# Side-chain replacements in a minibinder against a Tsukamurella peroxiredoxin

Target, a thioredoxin-dependent peroxiredoxin from Tsukamurella (possibly one domain of the protein): MRIGQQAPDFALPDRTGTVRTLSELRGDGRAAVFFYLTAGLPVCVAEVGRFRDAGEEFDRRGTARIGISMDPLVRTQAFADVMEPGFPLLTDADGAVAARYDVKRGKFAVAPVRRQTFLIDTDGTVLHIVVGELRAVAHVEETLAFLRTLSG

Starting design, a 90-residue minibinder: GPSNEAVFDEVLEAFKDRARLLVERFKDIFGDGDDIKVLKALIKKAIKEIRKARKKNSDDVEALVDFIERKLEEIDEVAEEIAKEKEKSQ

A model of the two together, with the target as the first chain:
Amino acid sequence: MRIGQQAPDFALPDRTGTVRTLSELRGDGRAAVFFYLTAGLPVCVAEVGRFRDAGEEFDRRGTARIGISMDPLVRTQAFADVMEPGFPLLTDADGAVAARYDVKRGKFAVAPVRRQTFLIDTDGTVLHIVVGELRAVAHVEETLAFLRTLSG
Amino acid sequence: GPSNEAVFDEVLEAFKDRARLLVERFKDIFGDGDDIKVLKALIKKAIKEIRKARKKNSDDVEALVDFIERKLEEIDEVAEEIAKEKEKSQ
């Protein structure tokens, strides 16, 4: 994935099994699409929690929050029930969406996806990419920092 | 923002959590054995190297984080390669 590319669309189930799409969730605004490894890993809990806690600012800046993992749906349901994120956590069980975003790892990798956050602009193009495996909360802070530069 | 020490502690703990998950998942797939010992030895060596790097580069936390993430990728790659070899042998 490169800045300026059209963000791949997707159609993935949320915690209820309802299929959600990037187009529908973004609407006329922006989206922060983040890939996380698996429910229960402490950095994933911290990342989802920080995205949750920043909801008012993301909303003010017209930016949908969307979390994607290769966890099975039942695990995503349990994680969303505990976290109450206020935004969809989506299941990419076969990794097809992760592959389109160039974040899918090999089948024997412990982390089935690379941890990356894609900020998608109002025209559907990738505006900014945050990378880093071990500082998951920084993904939220760097995304917000970038969004703040757009208003200025 | 957080101090360099706080960032390092966070990243090292995250590394350990990922390494533990690696060993657990590998063991679930392939069982306990010599390959698990190899992975644990690599992880132990990586932790020593990470702590040594902190002592030498305490002022540049971003370089330290990049170093730790590269160590994690190296371990993931070794684990993946062992898994591929075990699949070929079946």

The site consists mostly of target loops. Binder helix 1 lies along the target's L37, T38, L41, P42, V110 and E133–R135, while helix 3 meets R105, K107, F108 and G132–L134. All structures and effects on binding are computed estimates, none tested by experiment. Each round modifies the best design so far, called the incumbent, and is compared with it. Replacements always refer to the binder.

## 1. L21I and E69T

After L21I and E69T, predicted affinity is much lower. In helix 1, I21 still rests on the target's L41. In helix 3, E69 lies along the target's G132–L134 and hydrogen-bonds to the backbone of E133 and L134, whereas T69 only grazes L134. Threonine is probably too short to replace that anchor. The binder's R25 and E73 also lose their bonds to the target's T38 and R105, respectively. The starting design remains the incumbent.

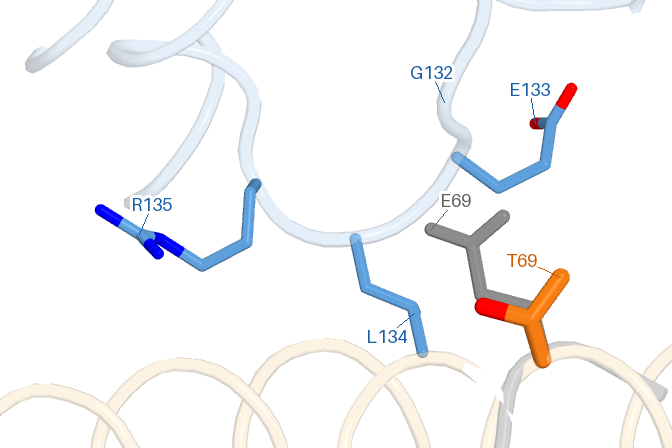
E69T beside target residues G132–R135, with the old side chain gray, the new one orange and the target's residues blue. Only one of the repeated predictions is pictured each time, with dashes for its possible hydrogen bonds; the text follows the consensus of the predictions, so the two can differ.

## 2. L22W and R25E

Swapping in L22W and R25E gives a weaker predicted binder. Both sit in helix 1, where W22 keeps leucine's contact with the target's V110. R25 lies against V110 and hydrogen-bonds to its backbone and to T38, but E25 merely brushes V110. Glutamate cannot donate those bonds, which may outweigh any relief from removing a positive charge near the target's R75. Neither replacement is kept.

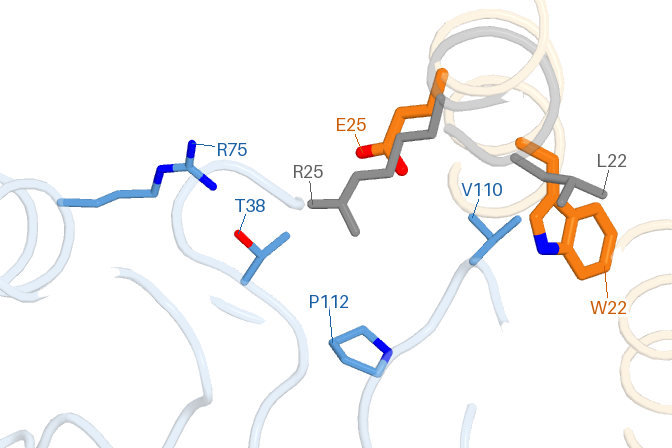
R25E and L22W with target residues T38, R75, V110 and P112.

## 3. L22Y and L72Y

With L22Y and L72Y, the binder is predicted to hold the target far less firmly. Y22 stays on the target's V110, and Y72 in helix 3 extends leucine's L134 contact to E133. The binder's R18 gains a bond to the E133 backbone but approaches the like-charged R115, while the R25–T38 and E73–R105 bonds between binder and target disappear. The bulky rings may shift the helices, and both are discarded.

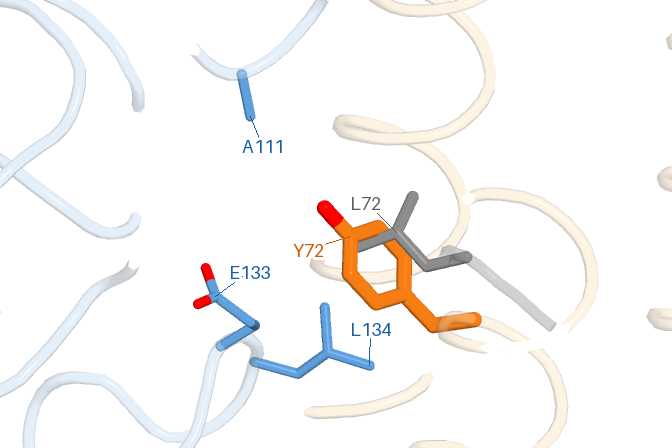
L72Y with target residues A111, E133 and L134.

## 4. D17T, L21A and E80K

For D17T, L21A and E80K together, the computed verdict is a large loss. In the incumbent, these positions touch the target's P42, L41 and F108, respectively. The variant cannot be placed reliably, so its contacts are unknown. Alanine removes hydrophobic surface, and lysine adds positive charge near a loop bearing the target's R105 and K107; either could contribute. The incumbent stands.

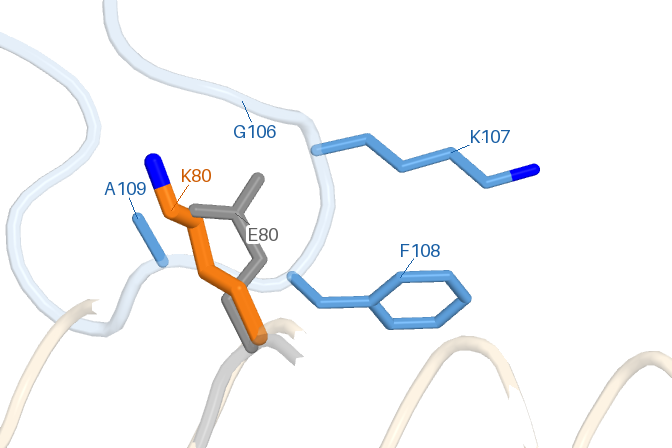
E80K laid onto the earlier design's pose, with target residues G106–A109.

## 5. D17R and E62Q

For predicted binding, the pair D17R and E62Q is roughly neutral. R17 leans on the target's P42 as aspartate does, suggesting that this contact depends little on charge. Position 62, in helix 3, has no persistent partner before or after. The binder's L72 gains contact with the target's E133, while R18 loses its salt bridge to that residue. The pair is not adopted.

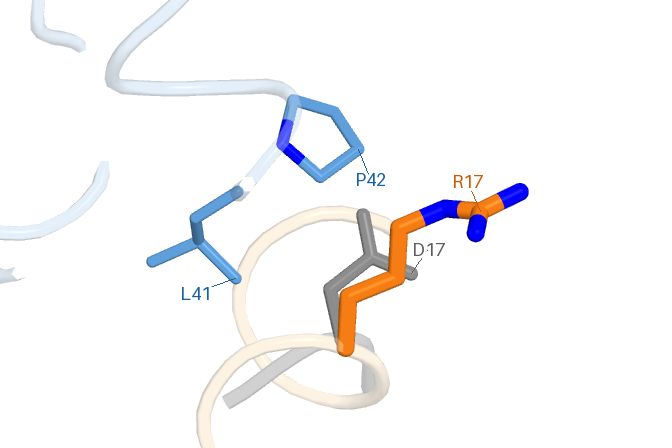
D17R with target residues L41 and P42.

## 6. L21A and E69A

The affinity expected for L21A with E69A is severely compromised, and no dependable pose emerges. Alanine has little surface to offer the target's L41 and no side-chain acceptor for the backbone of E133 and L134. Each helix thus plausibly loses a foothold, although the two effects cannot be separated. The starting design is retained.

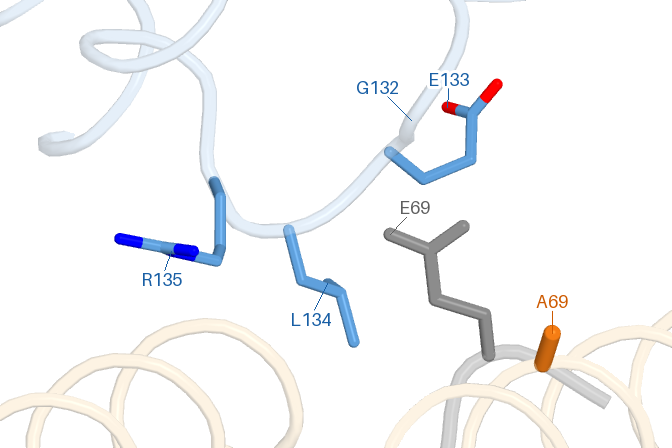
E69A laid onto the earlier design's pose, with target residues G132–R135.

## 7. A14N and L72I

After A14N and L72I, predicted affinity is higher. A14 in helix 1 touches only the target's L134, whereas N14 also reaches V43 and hydrogen-bonds to the L134 backbone. I72 gives up leucine's L134 contact in this model and just skims E133, while the binder's F26 comes onto the target's V110. A small amide satisfying exposed backbone is a plausible source of the gain, though it is not tested alone. Both replacements enter the incumbent.

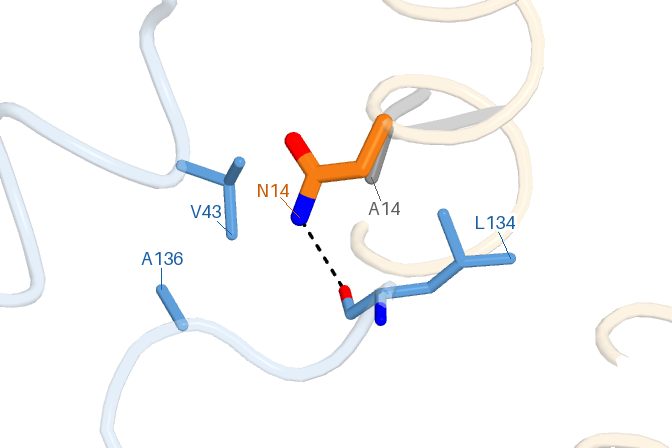
A14N with target residues V43, L134 and A136.

## 8. F30Y and K84E

Introducing F30Y and K84E yields a stronger predicted binder. Position 30 in helix 1 makes no lasting target contact with either ring. E84 in helix 3 lies against the target's F108, as lysine does, and the binder's L21 gains contact with T38. An acid may better suit the positively charged loop around F108, but no new salt bridge supports that inference. Both are carried forward.

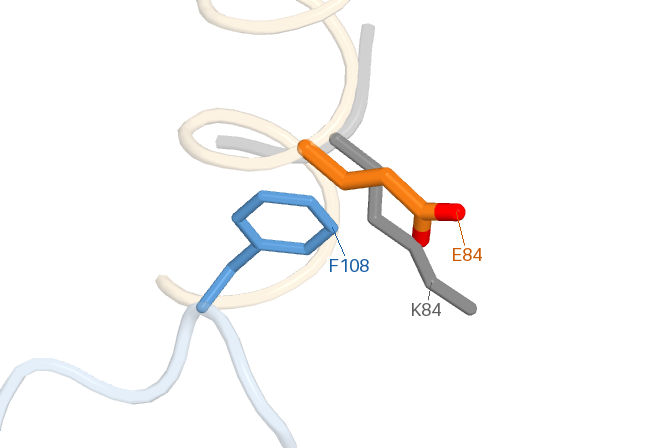
K84E with target residue F108.

## 9. F15M and R18S

With F15M and R18S, the modelled hold on the target is much looser. In helix 1, M15 preserves phenylalanine's contact with the target's L134. R18 rests on L37, whereas S18 makes only glancing contact with L37, L41 and L134. Arginine's long side chain seems to fill useful space despite the like-charged R105 nearby on the target. The incumbent is unchanged.

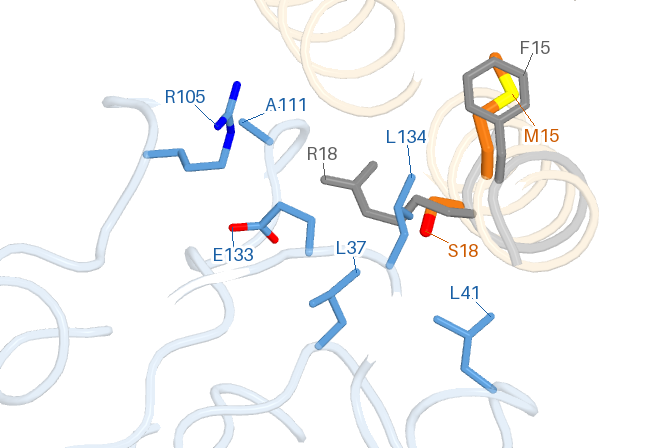
R18S and F15M with target residues L37, L41, R105, A111, E133 and L134.

## 10. L21Y and V65L

For L21Y and V65L, the computed verdict is little change. Y21 retains the target's L37 and T38 and trades L41 for A111, so this patch apparently accepts an aromatic ring. L65 in helix 3 lies on the target's R135, as valine does. Nearby gains, including a bond from the binder's E69 to the R135 backbone, come with the loss of E80's packing against the target's G106. Neither replacement is taken up.

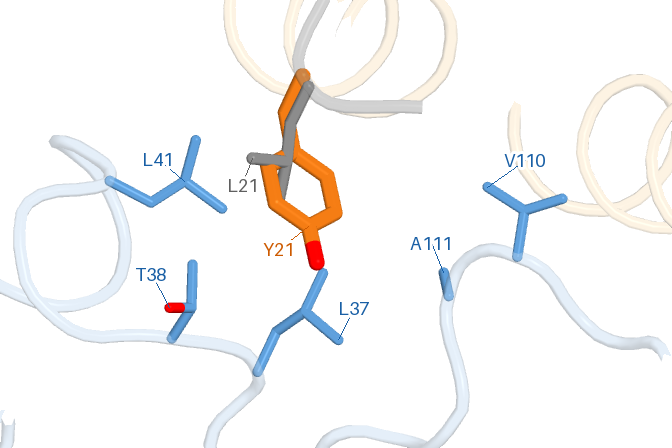
L21Y with target residues L37, T38, L41, V110 and A111.

## 11. R25Q and E69D

For predicted binding, the combination of R25Q and E69D is strongly detrimental. Q25 still touches the target's V110 but bonds to neither its backbone nor T38. D69 keeps the bonds to the E133 and L134 backbone, yet no longer packs against L134. Both side chains are shorter than those they replace, so reach may matter as well as polarity. The incumbent keeps R25 and E69.

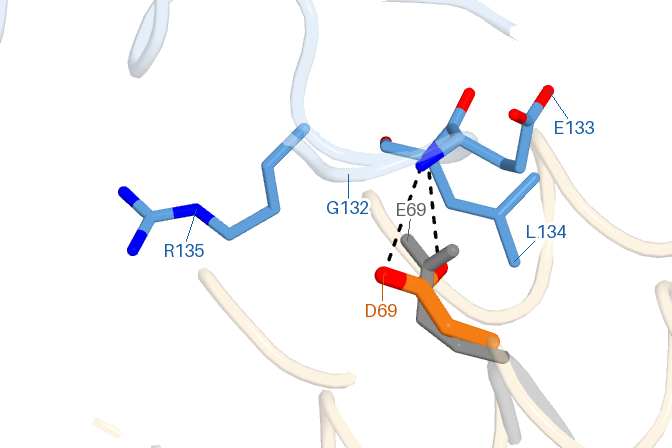
E69D with target residues G132–R135.

## 12. F26I and E69H

The affinity expected for F26I with E69H is sharply reduced, and the variant's position on the target is uncertain. In the incumbent, F26 of helix 1 covers the target's V110, which a smaller side chain might not reach. Histidine at 69 probably cannot reproduce the fit of a flexible carboxylate against the E133–L134 backbone. Both are set aside.

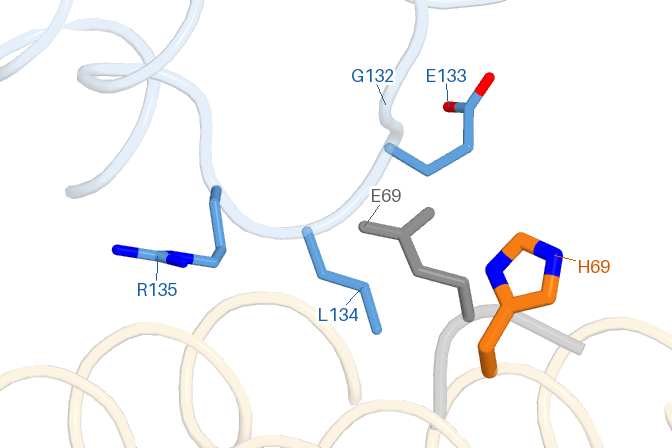
E69H with target residues G132–R135.

## 13. E10K and R25N

After E10K and R25N, predicted affinity is far lower, with no trustworthy pose from which to read contacts. The incumbent's E10, in helix 1, accepts a hydrogen bond from the backbone of the target's A136, which lysine cannot do. Asparagine at 25 is probably too short to bridge the target's T38 and V110. Neither is retained.

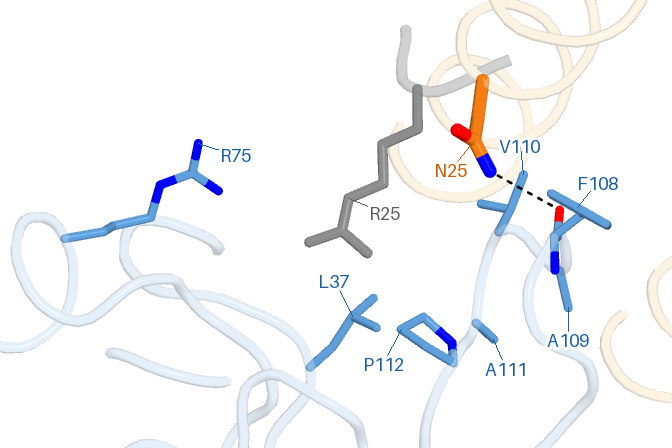
R25N with target residues L37, R75 and F108–P112.

## 14. N14F and E69N

Swapping in N14F and E69N leaves a much weaker predicted binder, again without a reliable placement. The incumbent's N14 and E69 both bond to the backbone of the target's L134, from different helices. Phenylalanine offers no polar group and may crowd the target's V43, while asparagine lacks glutamate's length and charge. The incumbent stays.

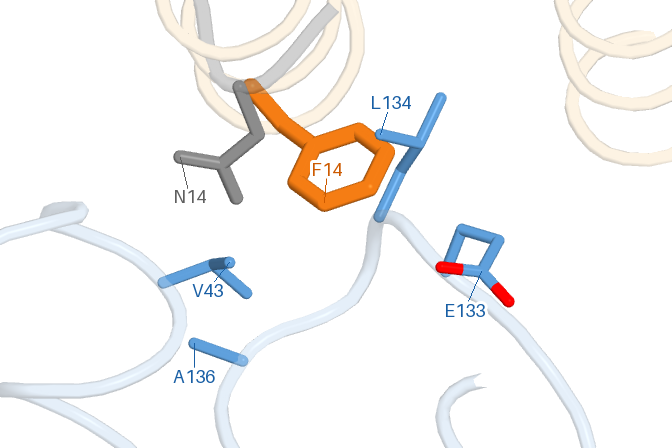
N14F laid onto the earlier design's pose, with target residues V43, E133, L134 and A136.

## 15. L22I, I29K and A83G

With L22I, I29K and A83G, the binder is predicted to grip the target more firmly. I22 maintains contact with the target's V110, while K29 in helix 1 loses isoleucine's faint touch on it. G83 in helix 3 only brushes F108, where alanine packs, and the binder's F15 leaves the target's L134. These contacts do not explain the gain. All three replacements join the incumbent.

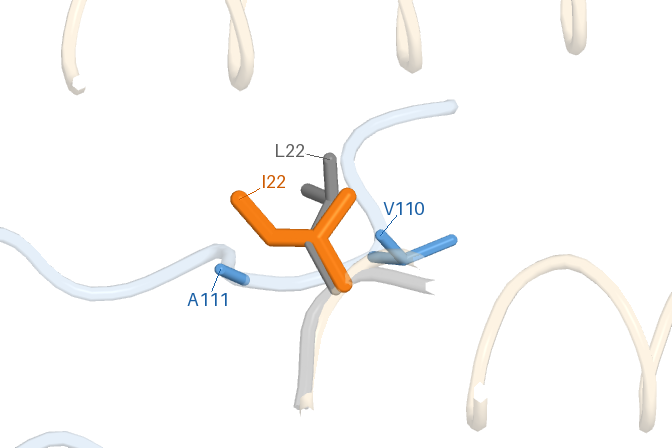
L22I with target residues V110 and A111.

## 16. V7M and A79R

For V7M and A79R, the computed verdict is a heavy loss. M7 in helix 1 makes fuller contact with the target's R135 than valine does. In helix 3, A79 has no regular partner, but R79 brings positive charge close to the target's R105. The binder's E80 also loses its bond to the G106 backbone and its contact with A109. Repulsion may therefore displace this loop. The pair is dropped.

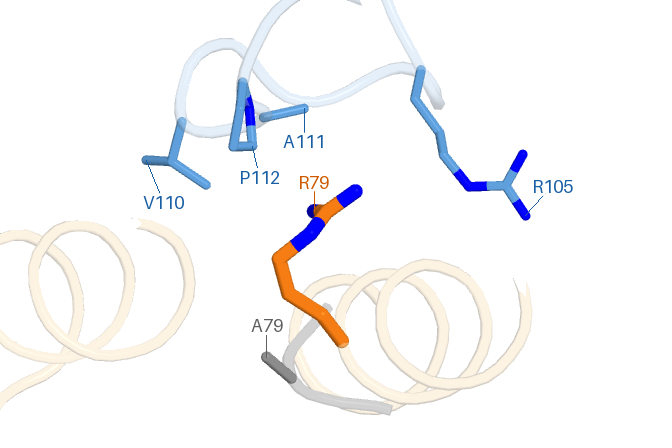
A79R with target residues R105, V110, A111 and P112.

## 17. Y30K and E69F

For predicted binding, Y30K with E69F is highly unfavorable, and the complex has no convincing pose. The incumbent's Y30 makes only marginal contact with the target's F108, whereas E69 is bonded to the E133–L134 backbone. A phenyl ring cannot accept those bonds, making E69F the likelier cause, although Y30K could also disturb the binder's fold. Neither is carried forward.

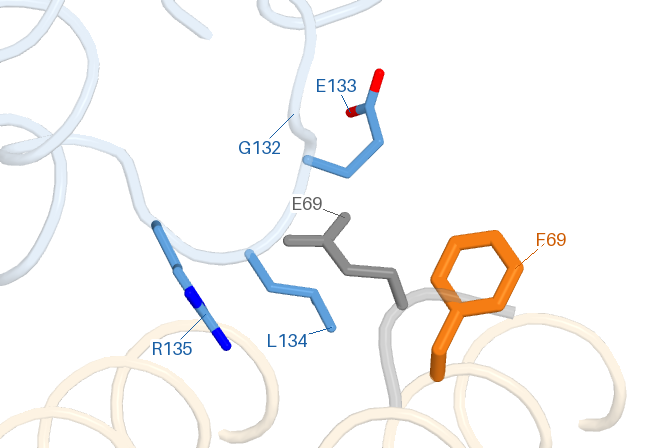
E69F with target residues G132–R135.

## Final design and preferences of the site

The best design comes from round 15 and carries A14N, L22I, I29K, F30Y, L72I, A83G and K84E. Its predicted binding is far better than that of the starting design, and its interface is modelled with confidence.

Final sequence: GPSNEAVFDEVLENFKDRARLIVERFKDKYGDGDDIKVLKALIKKAIKEIRKARKKNSDDVEALVDFIERKIEEIDEVAEEIGEEKEKSQ

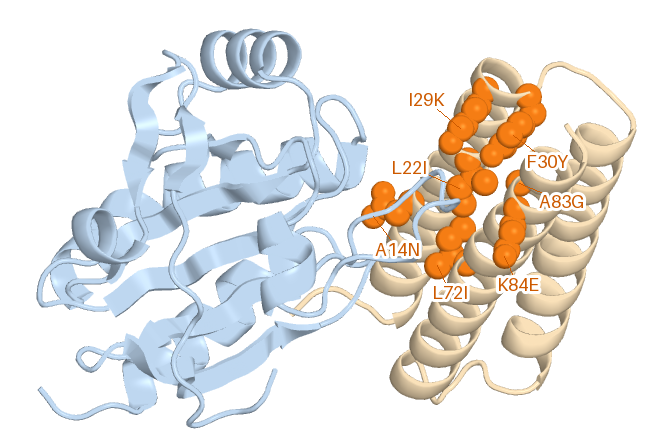
The whole final complex, with the target pale blue, the binder pale orange and side chains that differ from the start as orange spheres.

Because replacements always come in groups, preferences at single positions are inferences. The predictions favor polar side chains that reach the target's exposed backbone: binder E69 to E133 and L134, N14 to L134, E10 to A136, and R25 to V110, with a further bond to T38. Every variant that replaces E69 or R25 fares worse, even with a similar residue.

They also favor nonpolar cover around these bonds. Binder V11, I68 and, in the final model, I72 surround the target's L134, and I22 meets V110. Position 21 suits leucine or tyrosine near the target's L37, and the long R18 rests on L37 while pairing with E133. Along helix 3, acids complement the target's basic surface: E62 pairs with R135, E73 with R105 and R114, and D76 with R105, while E80, E84 and E87 line F108.

The predictions argue against shortening binder positions 18, 21 or 25, replacing E69, placing aromatic rings at 14, 22 or 72, and adding positive charge at 79 or 80, near the target's R105 loop.